Target sequence: MTYKRIVSCKDLFPLVEELLRQNLRVKFTVSGNSMLPFIRHNKDKVLLGTFCKVKLGDIVLFRICNKYILHRIYKVRGGTVYTIGDACLYSDGSVPVCDVIGRVERIYRGDLSIDCNNVVWCLVFTMWRKLRIFRRQLLYLYTLVARIRRRIIKGV

Starting binder sequence: MMELTFTVSREQAEGLLIALEERLERERRKDPNGDAYQMVKEIIDQTRKMLRNGLPSATFIPFYPPEN

Computed backbone of the complex, before any changes:
Amino acid sequence: MTYKRIVSCKDLFPLVEELLRQNLRVKFTVSGNSMLPFIRHNKDKVLLGTFCKVKLGDIVLFRICNKYILHRIYKVRGGTVYTIGDACLYSDGSVPVCDVIGRVERIYRGDLSIDCNNVVWCLVFTMWRKLRIFRRQLLYLYTLVARIRRRIIKGV
Amino acid sequence: MMELTFTVSREQAEGLLIALEERLERERRKDPNGDAYQMVKEIIDQTRKMLRNGLPSATFIPFYPPEN
């Protein structure tokens, strides 16, 4: 059975909060470029689940000013987390844990399924986080490689 | 349009229905002709239909526009 309706994000994401409270998991397509290179705008999906505790490096959906943002935790302090998008140069600031709605368990990047608890991927995410000072250059390299790869695929 | 997918099993259905019925009444008081009310009402109705028809689960795929 399939439900197919068009709804606004403003109406949909409060429902997502309730679904997670009922221990359902929610898979959705991510909008925006702020989680490049790991999550691509309108292409990739994430599996969102509930959490008991959040930790450093987790990707979380949180609410701020009636908006819903999916970014990575780079610092945890008591009942507060600090988030930044993987493609962002500047922090979102502090977010109370009570405003964190869910934690990403898996990224579906094309045919690649990324378990966010996998040790190798955790190391990759940690390295990306620690190389923040070079983020502009790393993202430029990413876009350059992506451009070259598209040319090779078209040539085939 | 982007899609969001969630699946409700028979085991999860009763808890979800209780929670959503409370939300439905809140949305009805706000705007009985609004999209939020309609969405919640349809999810409740289809979940009940799943239970009546003896189906093991129901999958919901609401679609939404990109925000940024």
């Amino acid at each position: 059975m399939t439900y197919k309706r068009i709804v606004s994000c403003k109406d949909l994401f409060p429902l997502v909060e309730e679904l997670l409270r009922q221990n359902l998991r929610v898979k959705f397509t991510v909008s925006g470029n702020s989680m490049l290179p790991f999550i691509r705008h309108n292409k990739d999906k994430v599996l969102l689940g509930t959490f008991c505790k959040v930790k450093l490096g987790d990707i979380v959906l949180f609410r701020i000013c009636n908006k819903y943002i999916l970014h990575r935790i780079y610092k945890v302090r008591g009942g507060t987390v600090y988030t930044i998008g993987d493609a962002c140069l500047y922090s979102d600031g502090s977010v109370p844990v009570c405003d964190v709605i869910g934690r990403v368990e898996r990224i579906y990047r094309g045919d690649l399924s990324i378990d966010c608890n996998n040790v190798v991927w955790c190391l990759v995410f940690t390295m990306w986080r620690k190389l923040r000072i070079f983020r502009r250059q790393l993202l430029y390299l990413y876009t350059l490689v992506a451009r070259i790869r598209r040319r090779i695929i078209k040539g085939v | 349009m982007m899609e969001l997918t969630f699946t409700v099993s028979r085991e999860q259905a009763e808890g979800l229905l209780i929670a959503l019925e409370e939300r439905l009444e809140r949305e009805r008081r706000k705007d009985p002709n609004g999209d939020a009310y309609q969405m919640v009402k349809e999810i409740i109705d289809q979940t009940r239909k799943m239970l009546r028809n003896g189906l093991p689960s129901a999958t919901f795929i609401p679609f939404y526009p990109p925000e940024n």

The target was a peptidase S24/S26A/S26B/S26C domain-containing protein from a Clostridiaceae bacterium, and the binder was a 68-residue miniprotein. All structures and binding outcomes described here came from calculation, not measurement.

The site had three parts. The binder's first strand paired with the target strand carrying Lys27 and Thr29, its second strand paired with the target's N-terminal segment from Met1 to Val7, and its two helices lay against the target helix bearing Asp11, Leu15 and Leu19. Each variant was compared with the reference, the best design so far, which was initially the starting binder.

## Variant 1: F63R

F63R, in the binder's second strand, was predicted to weaken binding. Phe63 had rested against target Lys4 and Ile6 while its backbone hydrogen-bonded to Arg5 and Val7. Arginine kept only the Val7 bond, and binder Glu3 lost its salt bridge to target Lys45. A positive side chain probably suited this lysine- and arginine-bearing strand less well than a flat, nonpolar ring.

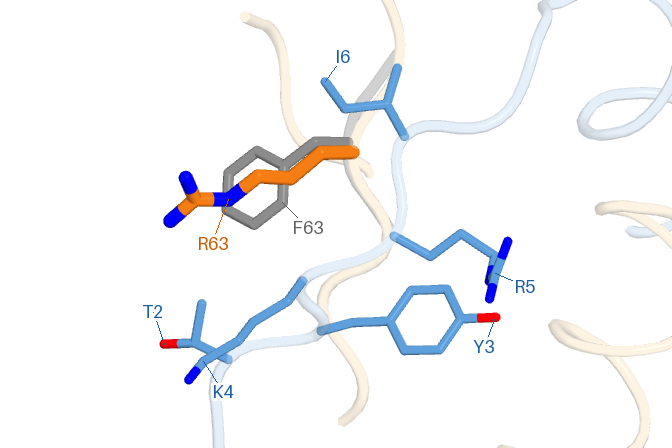
F63R, with the old side chain in gray, the new one in orange, and target residues Thr2 through Ile6 in blue. Throughout, dashed lines are the polar contacts of just the one model drawn; the text counts only contacts that most of the models share.

## Variant 2: E42Q

The calculation strongly disfavored E42Q, in the second helix. Glu42 had lain against target Tyr3, whereas glutamine made no lasting contact and the binder shifted, drawing its Met2 away from target Thr29 and Ser31. Since the two side chains are similar in size, the negative charge may have mattered, perhaps because target Arg5 was nearby.

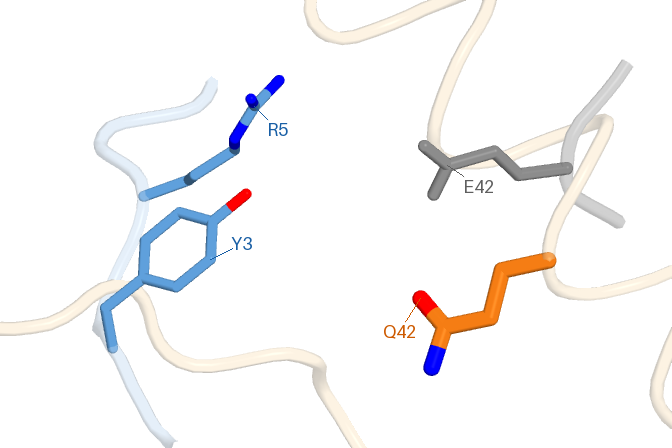
E42Q with target Tyr3 and Arg5.

## Variant 3: L4Y

L4Y was predicted to weaken binding greatly. Leu4, in the first strand, had nestled among target Leu12, Val26 and Phe28; with tyrosine, the binder could not be placed reliably. This hydrophobic pocket probably had little room for a larger ring with a polar hydroxyl.

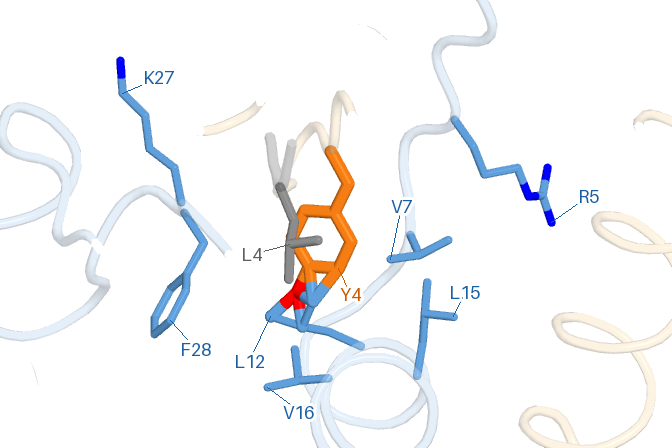
L4Y among target residues including Leu12, Leu15, Val16 and Phe28.

## Variant 4: A36R

A36R, in the second helix, was also heavily disfavored. Ala36 had sat against target Asp11, and arginine left the binding arrangement uncertain. Although arginine can pair with aspartate, a close approach between helices may have left space only for a small side chain.

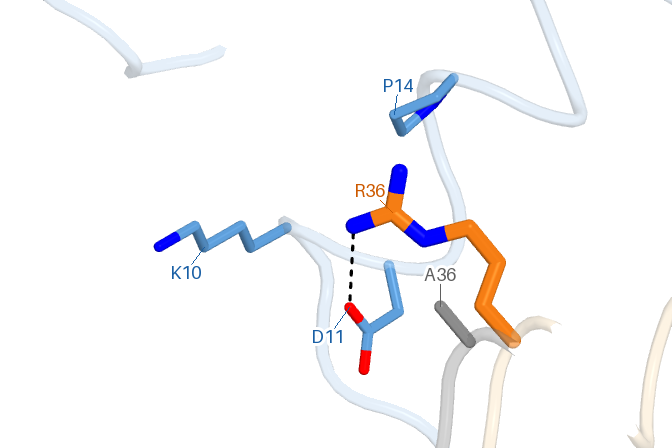
A36R with target Lys10, Asp11 and Pro14.

## Variant 5: D35H

For D35H, the calculation predicted much weaker binding. Binder Asp35 had been close to target Asp11, a potentially repulsive pairing, yet histidine gave no dependable model of the complex. The starting contacts did not explain this result.

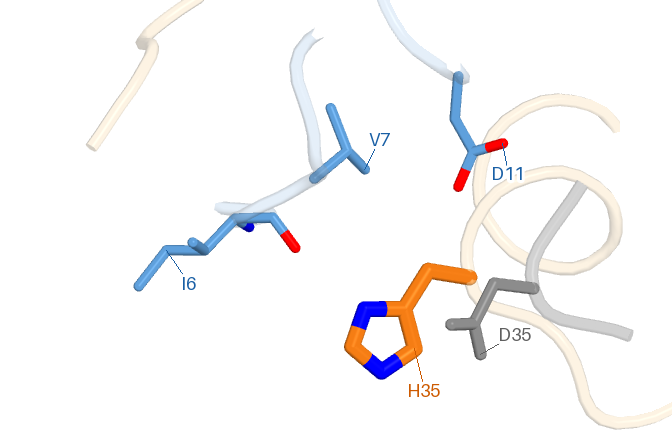
D35H with target Ile6, Val7 and Asp11.

## Variant 6: L16E

L16E, in the first helix, was strongly disfavored. Leu16 had made a hydrophobic contact with target Leu19, and glutamate left the binder without a well-defined position. Placing a carboxylate in nonpolar surroundings costs it hydration, which may have disturbed the interface or the binder's own fold.

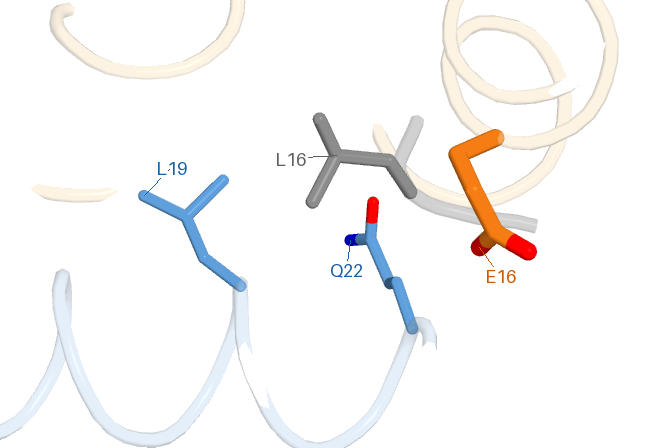
L16E with target Leu19 and Gln22.

## Variant 7: Q46Y

Predicted binding weakened sharply with Q46Y, in the second helix. Gln46 had leaned on target Met1, which tyrosine only grazed. The binder's second strand also lost contacts with target Thr2, Lys4 and Leu12, suggesting that the rigid ring unsettled neighboring packing.

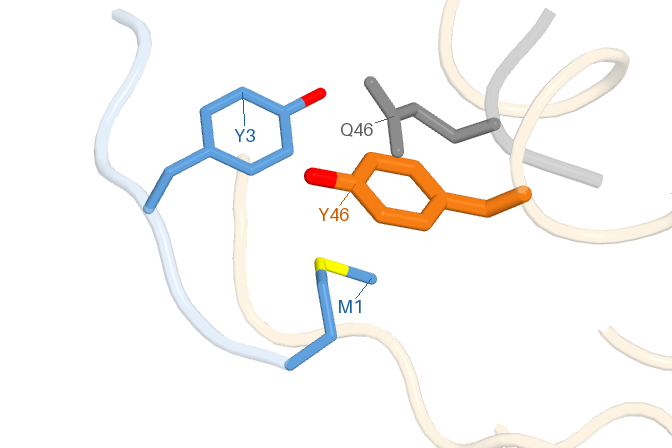
Q46Y with target Met1 and Tyr3.

## Variant 8: D35Q

The calculation disfavored D35Q by a wide margin. Glutamine removed the like-charge pairing with target Asp11 but only brushed Arg5, Ile6, Val7 and Asp11, while binder contacts with target Met1, Leu19 and Thr29 lapsed. Together with D35H, this suggested that aspartate offered something outweighing the repulsion, possibly attraction to target Arg5.

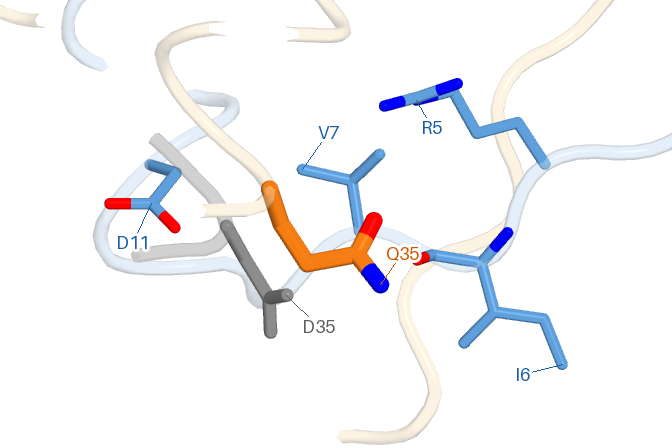
D35Q with target Arg5, Ile6, Val7 and Asp11.

## Variant 9: I61Q

I61Q, in the second strand, was predicted to weaken binding substantially. Glutamine retained Ile61's contact with target Thr2 but lost the backbone hydrogen bond to Tyr3, and binder Leu4 parted from target Phe28. Beta-branched residues such as isoleucine favor extended backbones, so the side chain may have helped maintain the strand pairing.

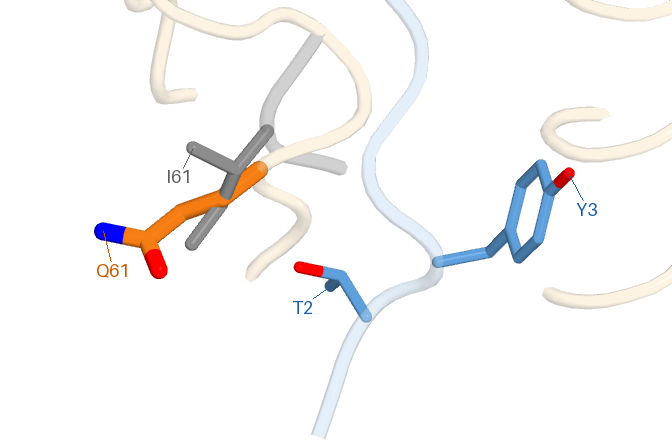
I61Q with target Thr2 and Tyr3.

## Variant 10: M2T

M2T, in the first strand, was disfavored by the calculation. Met2 had stretched across target Thr29, Val30, Ser31 and Asn42, while threonine made only glancing contact with Thr29. The shorter side chain apparently lacked the reach to cover this patch.

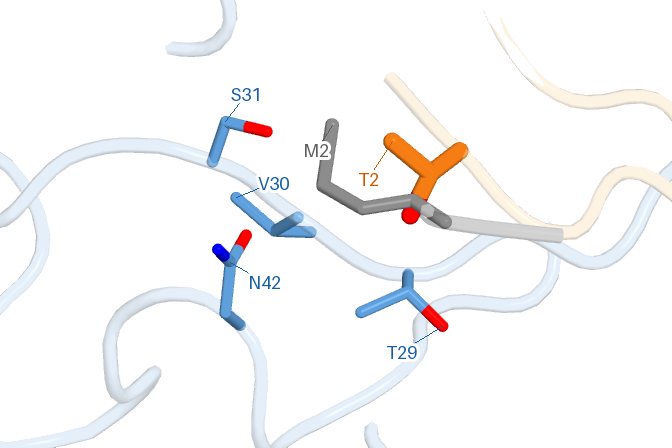
M2T with target Thr29, Val30, Ser31 and Asn42.

## Variant 11: E3Y

A large loss of binding was predicted for E3Y. Glu3, in the first strand, had formed a salt bridge with target Lys45 and a backbone hydrogen bond with Thr29. Tyrosine still touched Lys45 but kept neither interaction. A new backbone bond between binder Tyr64 and target Arg5 apparently could not compensate.

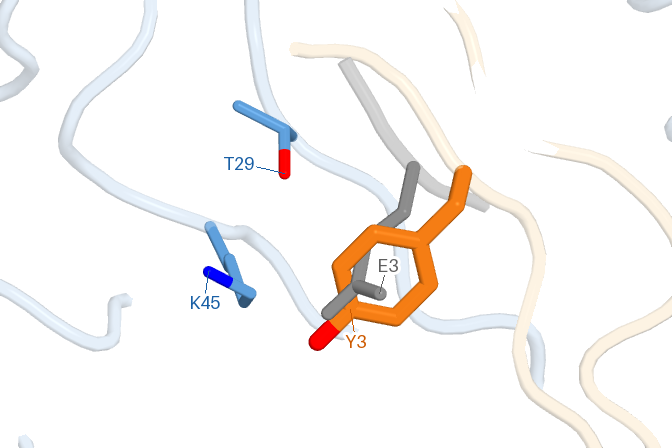
E3Y with target Thr29 and Lys45.

## Variant 12: Y64W

Y64W, in the second strand, was strongly disfavored. Tryptophan preserved Tyr64's contacts with target Cys9 and Leu12 but lost the hydrogen bond to the backbone of Thr29. The tyrosine hydroxyl probably supplied an anchor that the bulkier indole could not reproduce.

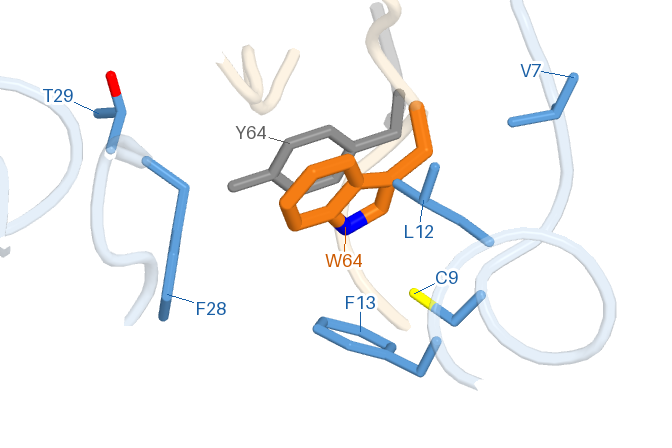
Y64W with target residues including Cys9, Leu12, Phe13 and Thr29.

## Variant 13: F60H

F60H was predicted to weaken binding severely. Phe60, in the second strand, had rested against target Tyr3; with histidine, no trustworthy binding arrangement emerged. The smaller, more polar ring may have given poorer support to both Tyr3 and the binder's core.

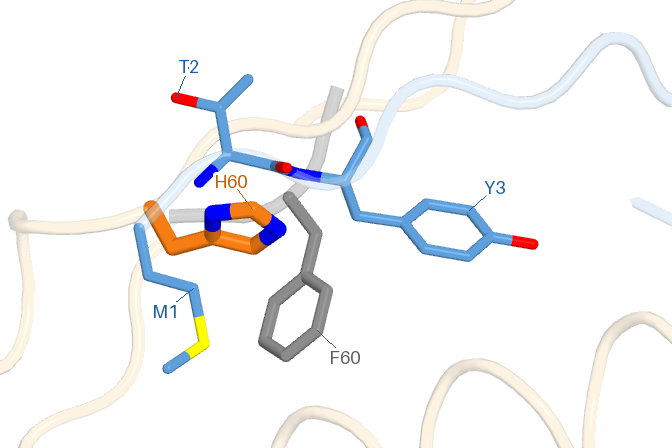
F60H, laid onto the earlier design's pose, with target Met1, Thr2 and Tyr3.

## Variant 14: R23Y

R23Y, in the first helix, was predicted to strengthen binding. Arg23 had placed its positive charge near target Arg21. Tyrosine instead lay against target Pro14, Leu15 and Glu18 and hydrogen-bonded to the backbone of Leu15. Binder Ala19 also gained contact with target Gln22, although binder Leu16 left target Leu19. Relief of repulsion and new packing could both have contributed. This variant became the reference.

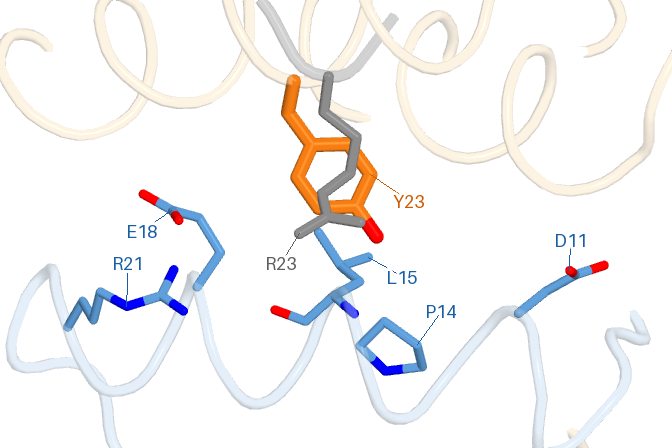
R23Y with target Asp11, Pro14, Leu15, Glu18 and Arg21.

## Variant 15: Y23A

Y23A, made in the new reference, was heavily disfavored. Alanine removed the ring that had covered target Pro14, Leu15 and Glu18, and the binder's placement became uncertain. Because alanine is also uncharged, the benefit of tyrosine probably depended on its packing and hydrogen bond, beyond the removal of repulsion. Tyr23 was retained.

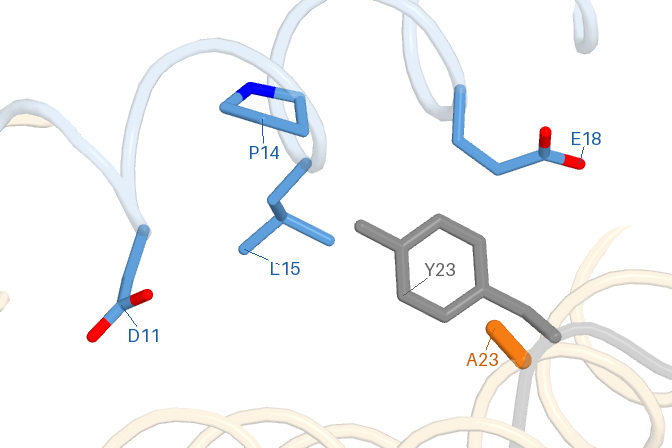
Y23A with target Asp11, Pro14, Leu15 and Glu18.

## Variant 16: S57G

The calculation predicted far weaker binding for S57G. Ser57, in the second strand, had no persistent contact with the target, yet glycine yielded no reliable complex. Direct contacts could not account for this; glycine's flexibility may have destabilized the strand.

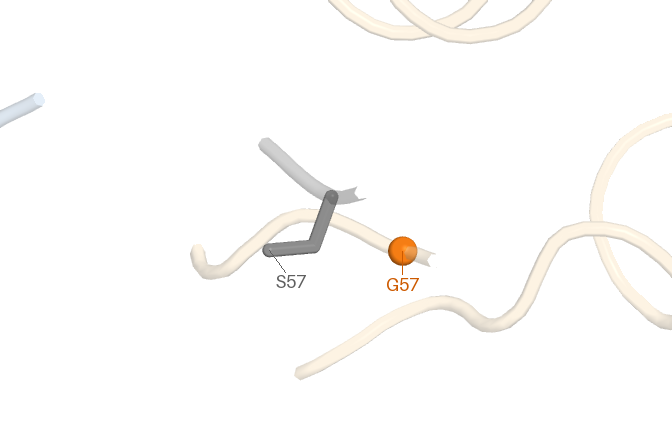
S57G, with no target residue close enough to be drawn.

## Variant 17: P62M

P62M, in the second strand, was favored by the calculation. Pro62 had touched target Tyr3 and Leu12, while methionine touched Val7 and Leu12. In the binder's second helix, Glu42 gained a hydrogen bond to target Tyr3, Gln46 reached the same residue, and Met39 met target Arg5. Losses included the contact of binder Met39 with target Leu12 and a salt bridge that binder Asp35 had made with target Arg5 in the reference.

Methionine's flexible side chain may have filled the hydrophobic space better, and replacing proline probably eased a constraint on the strand. This design, carrying R23Y and P62M, became the reference.

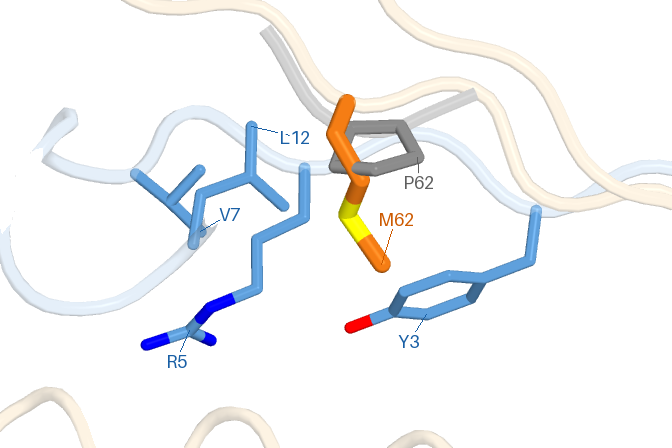
P62M with target Tyr3, Arg5, Val7 and Leu12.

## Variant 18: Q12E

Q12E, in the first helix, left predicted binding about the same. Gln12 had lain against target Leu24, whereas glutamate only skimmed Asn23 and Leu24, and binder Ala19 lost touch with target Glu18. This position seemed peripheral enough to tolerate a charge, and the reference was kept.

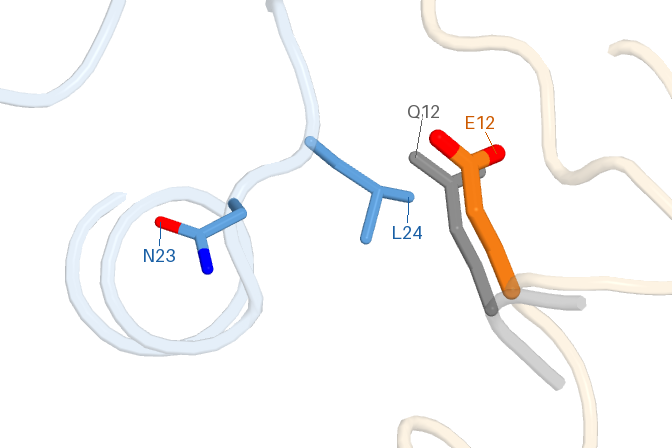
Q12E with target Asn23 and Leu24.

## Variant 19: Q12T

The calculation neither favored nor disfavored Q12T. Threonine maintained glutamine's contact with target Leu24 despite being shorter. As with Q12E, the identity of this polar side chain appeared to matter little, and Gln12 stayed.

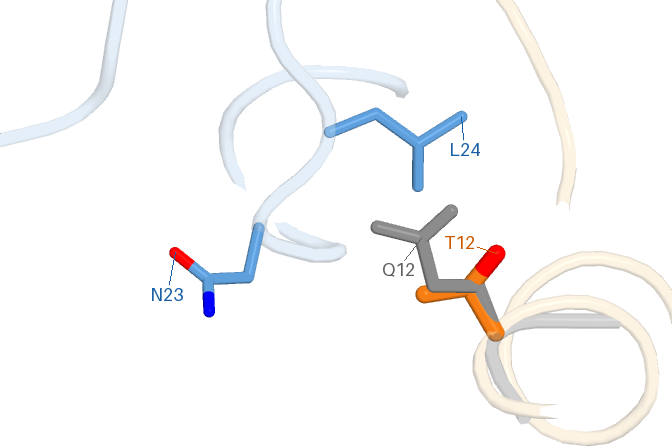
Q12T with target Asn23 and Leu24.

## The resulting design

The best design overall was variant 17, which carried R23Y and P62M. It was predicted to bind far more strongly than the starting binder, and its interface was modelled with confidence.

Final binder sequence: MMELTFTVSREQAEGLLIALEEYLERERRKDPNGDAYQMVKEIIDQTRKMLRNGLPSATFIMFYPPEN

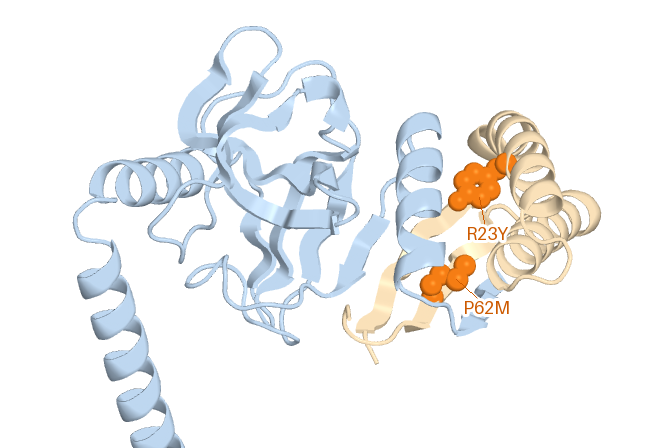
The final complex, with the target in pale blue, the binder in pale orange, and the side chains changed by R23Y and P62M as orange spheres.

## What the predictions favored

The predictions favored a binder that paired with both target strands and filled the hydrophobic surface between them. In the binder's first strand, this meant a long side chain at position 2, glutamate at 3 facing target Lys45, and leucine at 4 in the pocket around target Leu12 and Phe28. In the second, it meant nonpolar Phe60, Ile61, Met62 and Phe63, followed by Tyr64 hydrogen-bonding to the backbone of target Thr29.

On the binder's helices, the calculation preferred tyrosine at 23 against target Pro14, Leu15 and Glu18, hydrophobic Leu16, small Ala36, and flexible Gln46 beside target Met1. It also favored keeping acidic Asp35 and Glu42 near target Arg5, while position 12 accepted each polar residue tried.

The changes to avoid, by these predictions, were added bulk at binder positions 4, 36, 46 and 64, shortening at 2 or 23, charge at 16 or 63, polar replacements at 60 or 61, glycine at 57, and loss of the acids at 3, 35 or 42.